# Side-chain swaps in a minibinder against ribonuclease VapC

Target, ribonuclease VapC from Pseudomonadota: MNVLVDTSVWVGHFKQRNERLVALLEAGLVVCHPYVVVEIACGTPPGWQSIIEMLAELESVPVAAPDELRALIERRALFGRGCGFVDVSLLASALLKDQTRIWTLDKRLEAVAAELDRAYRPALQS

Starting binder, 73 residues: LKEELEEIIERALKAIREGDYEKLVELVDKLRKIIEEADEDEIDPEFYILFELLINYLRKHGLIEEYRRVARR

The two are predicted to dock like this:
């Protein structure tokens, strides 16, 4: 199984250690979307370049073309759900790559991913 | 402690850019020792991720066995 980690989870970890994210990295289960790397780079203050450089070395996911994203939005009725461009791109990538689930702190994206059977929900309890 | 970890990371990234893989392996082992010996509260969260990302880099570039040999010393 692969865990596609959204920007919200990465940023959250840098504020307060997320033991689950560290464990998934140790297990080699984390995959990274190229657009997530770009989002982190756009919002990251100086000194985060080390993390961005190393995130680009993680296993990547297929990136859907714009016409594929529009087809997905229509087919799955994603219009008006509060999902932006990057969110729909993550959903598409999780559908294209076998055994891939999205881990996000964004409740809207999580709900849509769960409807598609592509949400990763870490086991927070024993 | 933080200043030491930041210096090691910067040197590791420089070693990557220069292709100095012998130095890279030594720096990653040094980073591991500091992380393993420190209390959980002493290490900022980013260093755990950076360590795991550096291990992934070593694996990807065929350096993991050299790293293990150095780490056993």
């Amino acid at each position: 199984m692969n865990v596609l980690v959204d920007t919200s989870v990465w940023v959250g970890h840098f504020k307060q250690r997320n033991e689950r994210l560290v464990a998934l990295l140790e297990a080699g289960l984390v995959v990274c979307h190229p657009y997530v790397v770009v989002e982190i780079a756009c919002g990251t203050p100086p000194g985060w370049q080390s993390i961005i450089e190393m995130l680009a070395e993680l296993e990547s996911v297929p990136v859907a073309a714009p016409d594929e994203l529009r087809a997905l939005i229509e087919r799955r009725a994603l219009f008006g759900r509060g999902c932006g461009f990057v969110d729909v791109s993550l959903l598409a990538s999780a559908l294209l790559k076998d055994q891939t689930r999205i881990w996000t702190l964004d409740k809207r994206l999580e709900a849509v991913a769960a409807e598609l059977d592509r949400a990763y929900r870490p086991a927070l309890q024993s | 402690l933080k200043e030491e970890l930041e210096e090691i990371i910067e040197r590791a990234l420089k070693a990557i850019r220069e292709g100095d893989y012998e130095k890279l392996v030594e720096l990653v082992d040094k980073l591991r020792k500091i992380i393993e010996e420190a209390d959980e509260d002493e290490i900022d969260p980013e260093f755990y991720i950076l360590f795991e990302l550096l291990i992934n880099y070593l694996r990807k570039h065929g350096l993991i066995e050299e790293y293990r040999r150095v780490a056993r010393r």

The binder set its first and third helices against a largely helical site on the target. Hydrophobic target residues, including Trp10, Leu25, Ile51, Met54 and Leu58, lay among polar ones such as His13, Arg17, Glu53 and Glu57. Nothing was measured in a laboratory: all structures and outcomes were computed. Each candidate was made from the current lead, the best design so far, and compared with it.

## Around target Met54

The first swap was Tyr57Ile, in helix 3, where the tyrosine lay against target Met54 and Glu57. Predicted binding was much higher, and the candidate became the lead. Isoleucine kept both neighbours, but the binder shifted, bringing its Ile9 onto target Met54 and its Ile49 onto target Phe14. The smaller side chain may have let the helices settle more snugly.

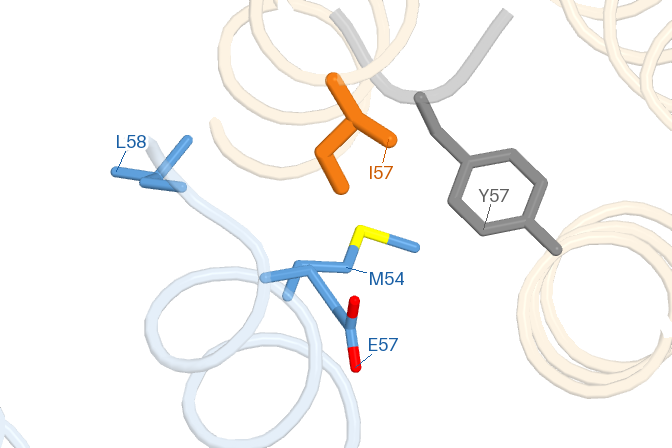
Tyr57Ile beside target Met54, Glu57 and Leu58, with the old side chain gray, the new one orange and target residues blue. In every panel, a dashed line is a polar contact in that particular model; the text goes by what most predictions agree on, which may be fewer bonds.

Glu10His altered a helix 1 residue with no consistent target contact. The swap lowered predicted binding and was dropped. Histidine found no steady partner either, and the contacts offered no clear explanation.

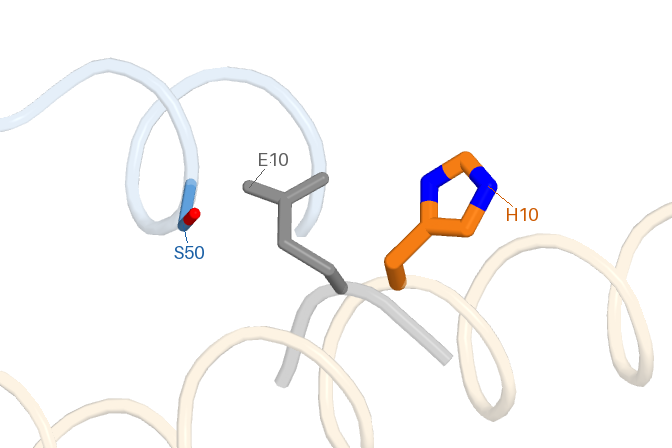
Glu10His near target Ser50.

Leu13Asn, also in helix 1, replaced a leucine resting on target Ser50, Glu53 and Met54. The modelled complex was less stable. Asparagine formed hydrogen bonds to Ser50 and Glu53, but left Met54, and binder Arg17 lost its salt bridge to Glu53. Polar bonds apparently could not make up for nonpolar packing here.

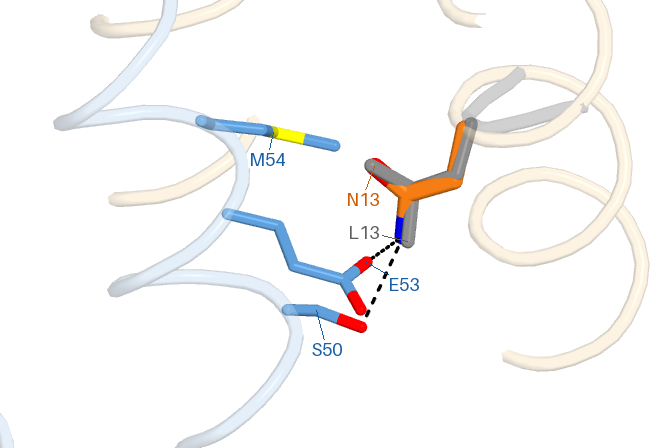
Leu13Asn with target Ser50, Glu53 and Met54.

## Helix 3, from target Phe14 to Glu59

Lys60Tyr removed a lysine that donated a hydrogen bond to the backbone of target Glu57. Computed binding was higher, so the swap joined Tyr57Ile in the current lead. The ring lay on target Glu59, while binder Arg17 gained a salt bridge to Glu57 and binder Ile49 reached target Trp48. A broad aromatic face seemed to suit this edge of the site.

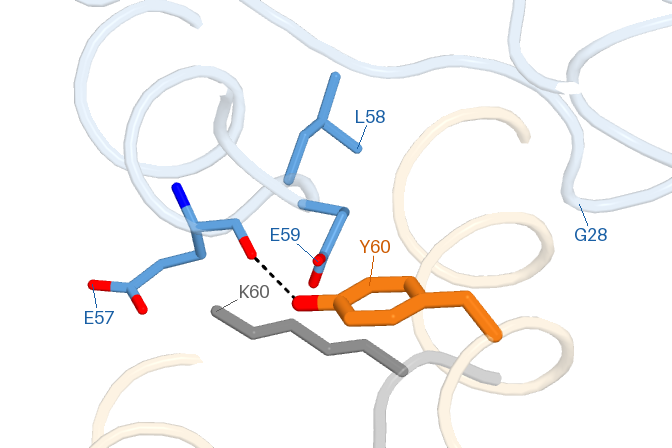
Lys60Tyr with target Glu57, Leu58 and Glu59.

Glu52Arg reversed the charge of a residue that hydrogen-bonded to target His13, formed a salt bridge with target Arg17 and touched Leu25. Predicted binding fell sharply, and no reliable placement of the binder emerged. Losing the ion pair and bringing two positive charges together was a plausible cause.

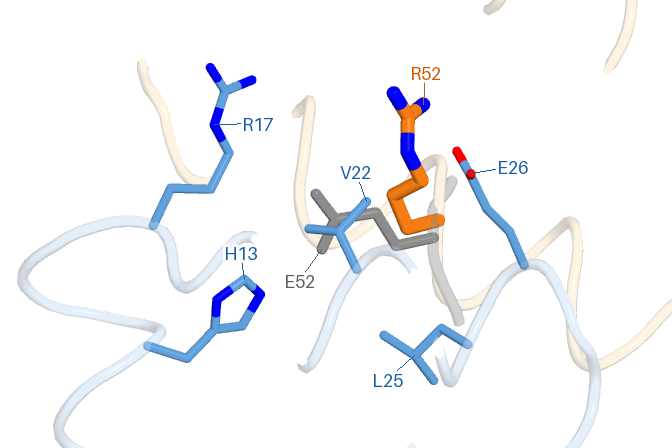
Glu52Arg with target His13, Arg17 and Leu25.

Ile49Ala shortened a side chain nestled among target Phe14, Trp48 and Ile51. The complex was expected to be far less stable, and its arrangement was again uncertain. A lone methyl group probably could not fill this hydrophobic recess.

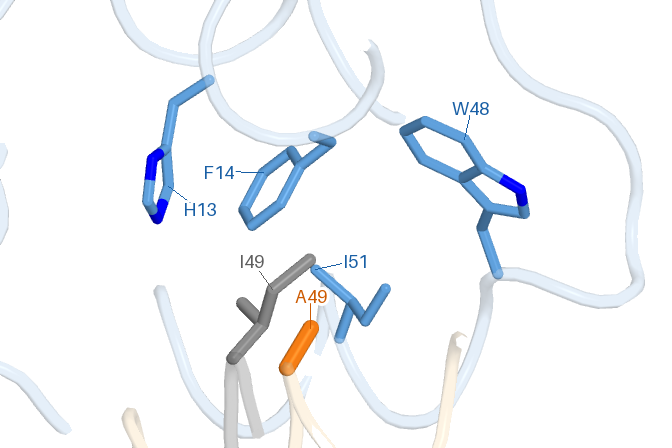
Ile49Ala with target Phe14, Trp48 and Ile51.

Tyr60Ile exchanged the ring on target Glu59 for a branched aliphatic group. Predicted binding was much lower. Isoleucine touched target Leu58 instead, and the bridge from binder Arg17 to target Glu57 disappeared. Since tyrosine had also outperformed lysine, its shape and reach seemed to matter more than hydrophobicity alone.

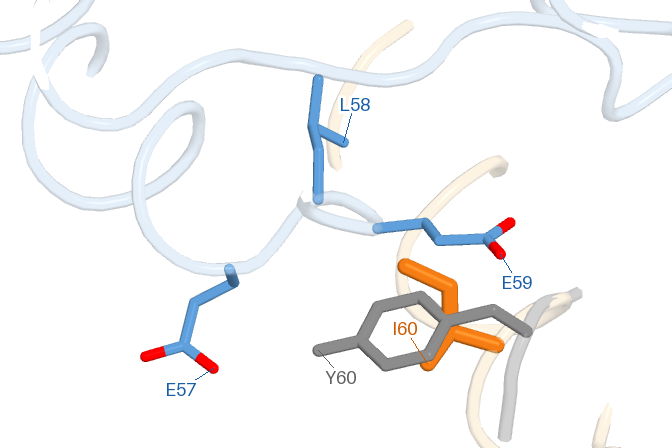
Tyr60Ile near target Glu57, Leu58 and Glu59, with the old binder laid onto the new pose.

Asn56Tyr replaced an asparagine that touched target Leu25, Gly28, Val30 and Leu58, and whose side chain hydrogen-bonded to the backbone of Leu29 and Val30. Computed binding dropped steeply. Tyrosine kept the packing partners and bonded to the backbone of Val30 and Glu59, but the Leu29 bond and the binder's bridge to Glu57 were lost. The compact amide probably matched this stretch of backbone better than a bulky phenol.

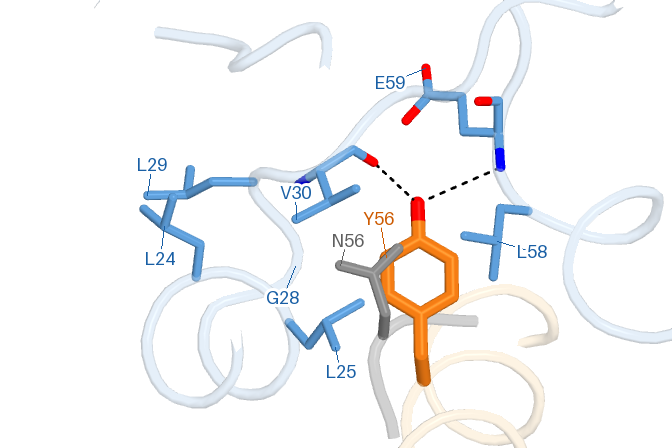
Asn56Tyr with target Leu25, Gly28, Leu29, Val30, Leu58 and Glu59.

## The central face and flanks of helix 3

Glu52Trp put a large aromatic group in place of the glutamate paired with target His13 and Arg17. The modelled complex was much less stable. Tryptophan lay on target Leu25 and Glu26 but made neither polar interaction. As the new residue was neutral, the result suggested that the acid itself was valuable, beyond simply avoiding repulsion.

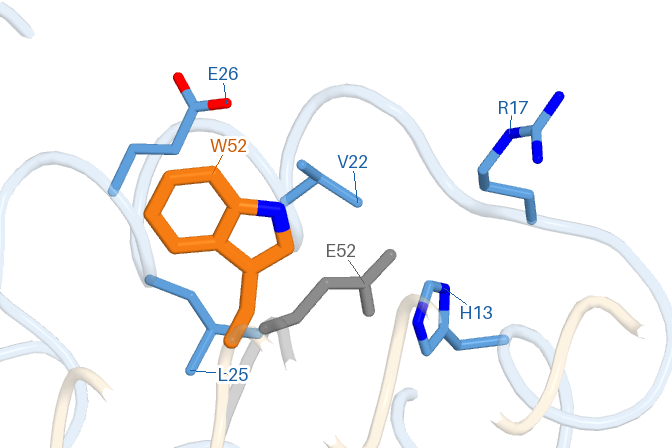
Glu52Trp with target His13, Arg17, Leu25 and Glu26.

Ile49Leu moved only the branch point of the side chain contacting target Phe14, Trp48 and Ile51. Predicted binding was far lower. Leucine kept Phe14 and Ile51 but lost Trp48, and the binder's bridge to Glu57 broke. Taken with the alanine candidate, this implied that the recess selected for shape as well as size.

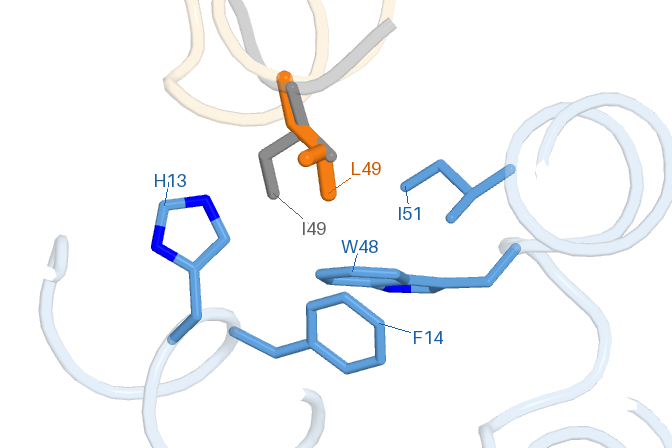
Ile49Leu with target Phe14, Trp48 and Ile51.

Ile55Tyr enlarged a residue whose only partner was target Glu26. Expected binding went down heavily. Tyrosine still touched Glu26, but neighbouring binder Asn56 lost its backbone-to-backbone bond with target Leu25 and its contact with Gly28, and the bridge to Glu57 vanished again. The ring may have nudged the helix out of position.

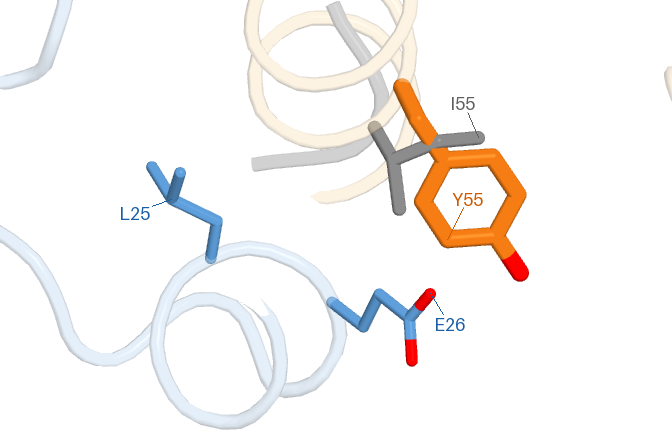
Ile55Tyr with target Leu25 and Glu26.

Leu53Val trimmed a central residue surrounded by target Trp10, Leu25, Met54, Leu55 and Leu58. The computed complex was about as stable as before, and the lead kept leucine. Valine no longer reached Leu25 or Leu55, but held the other three, which was apparently enough.

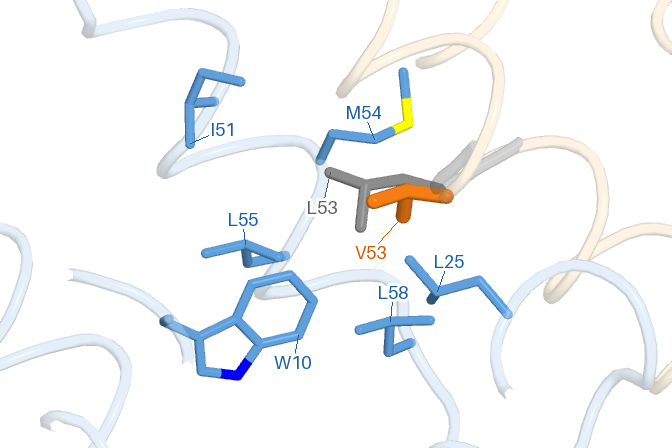
Leu53Val with target Trp10, Leu25, Met54, Leu55 and Leu58.

Glu46His changed a residue that only grazed target Gly47, Trp48 and Ile51. Predicted binding held roughly steady, and the swap was not retained. Histidine settled against Trp48 and Ile51, suggesting that extra contact at this margin added little.

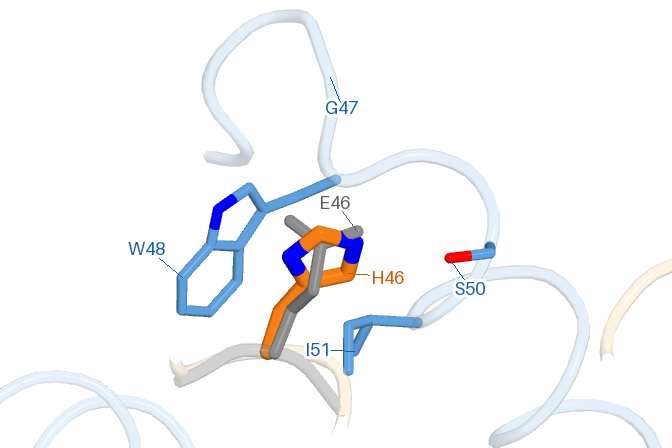
Glu46His with target Gly47, Trp48 and Ile51.

Glu52Ile placed a branched hydrocarbon where the glutamate met target His13, Arg17 and Leu25. Modelled binding declined greatly. Only the Leu25 contact survived. Positive, aromatic and aliphatic replacements had thus all fared poorly, consistent with a need for the carboxylate's hydrogen bond and salt bridge.

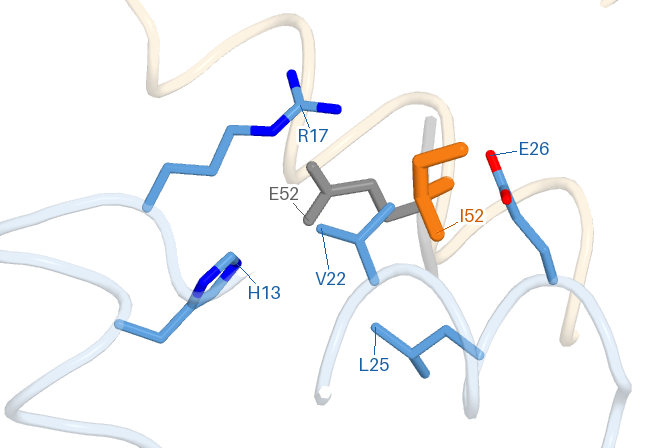
Glu52Ile with target His13, Arg17 and Leu25.

Leu54Trp added bulk to a binder residue that touched only target Met54. The complex was predicted to be far less stable. Tryptophan stayed on the methionine, and binder Ile16 joined it, but binder Ile57 lost its hold there. The indole probably crowded a patch shared by several side chains.

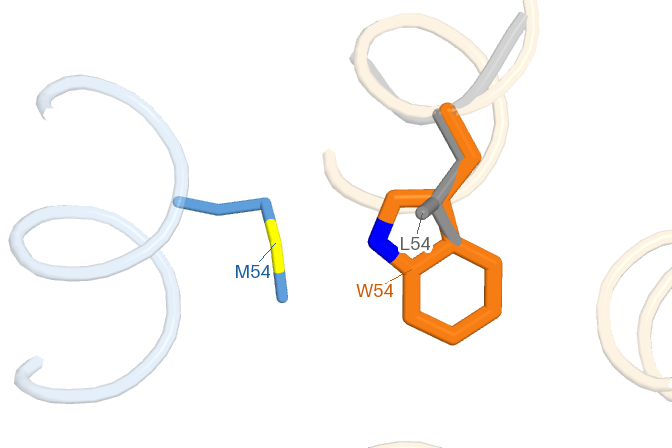
Leu54Trp with target Met54.

Arg59His replaced an arginine that hydrogen-bonded to the backbone of target Glu26 and lay against Ala27 and Gly28. Predicted binding was higher, and the candidate became the lead. Histidine kept all three contacts. Elsewhere, binder Glu52 reached target Val22, while binder Asn56 lost its backbone-to-backbone bond with Leu25. A less flexible side chain may have made the same contacts at lower cost, though the contacts alone did not explain the gain.

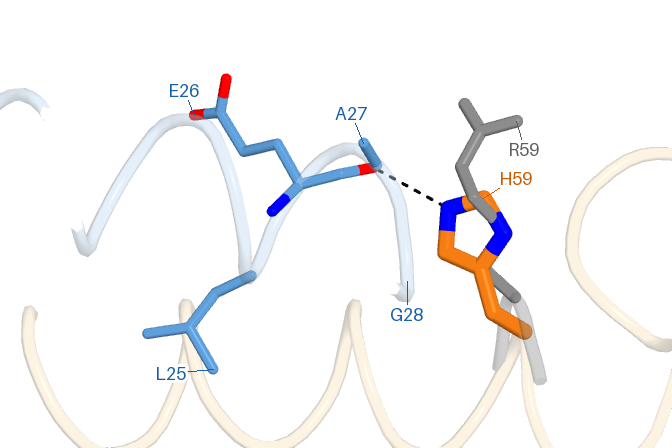
Arg59His with target Glu26, Ala27 and Gly28.

## The interface as a whole

The best design carried Tyr57Ile, Lys60Tyr and Arg59His. Its predicted binding was far stronger than that of the starting binder, and its interface was modelled with confidence.

Final binder: LKEELEEIIERALKAIREGDYEKLVELVDKLRKIIEEADEDEIDPEFYILFELLINILHYHGLIEEYRRVARR

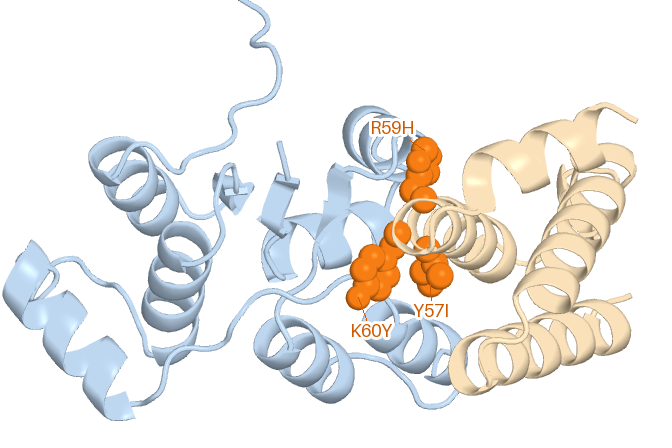
The final complex, with the target pale blue, the binder pale orange and the side chains that differ from the start as orange spheres.

The predictions favored a binder whose third helix carried most of the interface with closely fitted nonpolar side chains: Ile49 in the recess by target Phe14 and Trp48, leucine or valine at 53, and Leu54 and Ile57 on target Met54, supported by Leu13 from helix 1. Among the polar anchors, they favored Glu52 facing target His13 and Arg17, and Asn56 against the backbone of target Leu29 and Val30. At the edge, His59 and Tyr60 were preferred, while position 46 accepted glutamate or histidine. The salt bridge from binder Arg17 to target Glu57 was missing in many weaker candidates, although its contribution was never tested alone.

The predictions argued against large aromatics at binder positions 54 to 57, shrinking or rebranching Ile49, removing the acid at 52, and placing asparagine at 13, histidine at 10 or isoleucine at 60.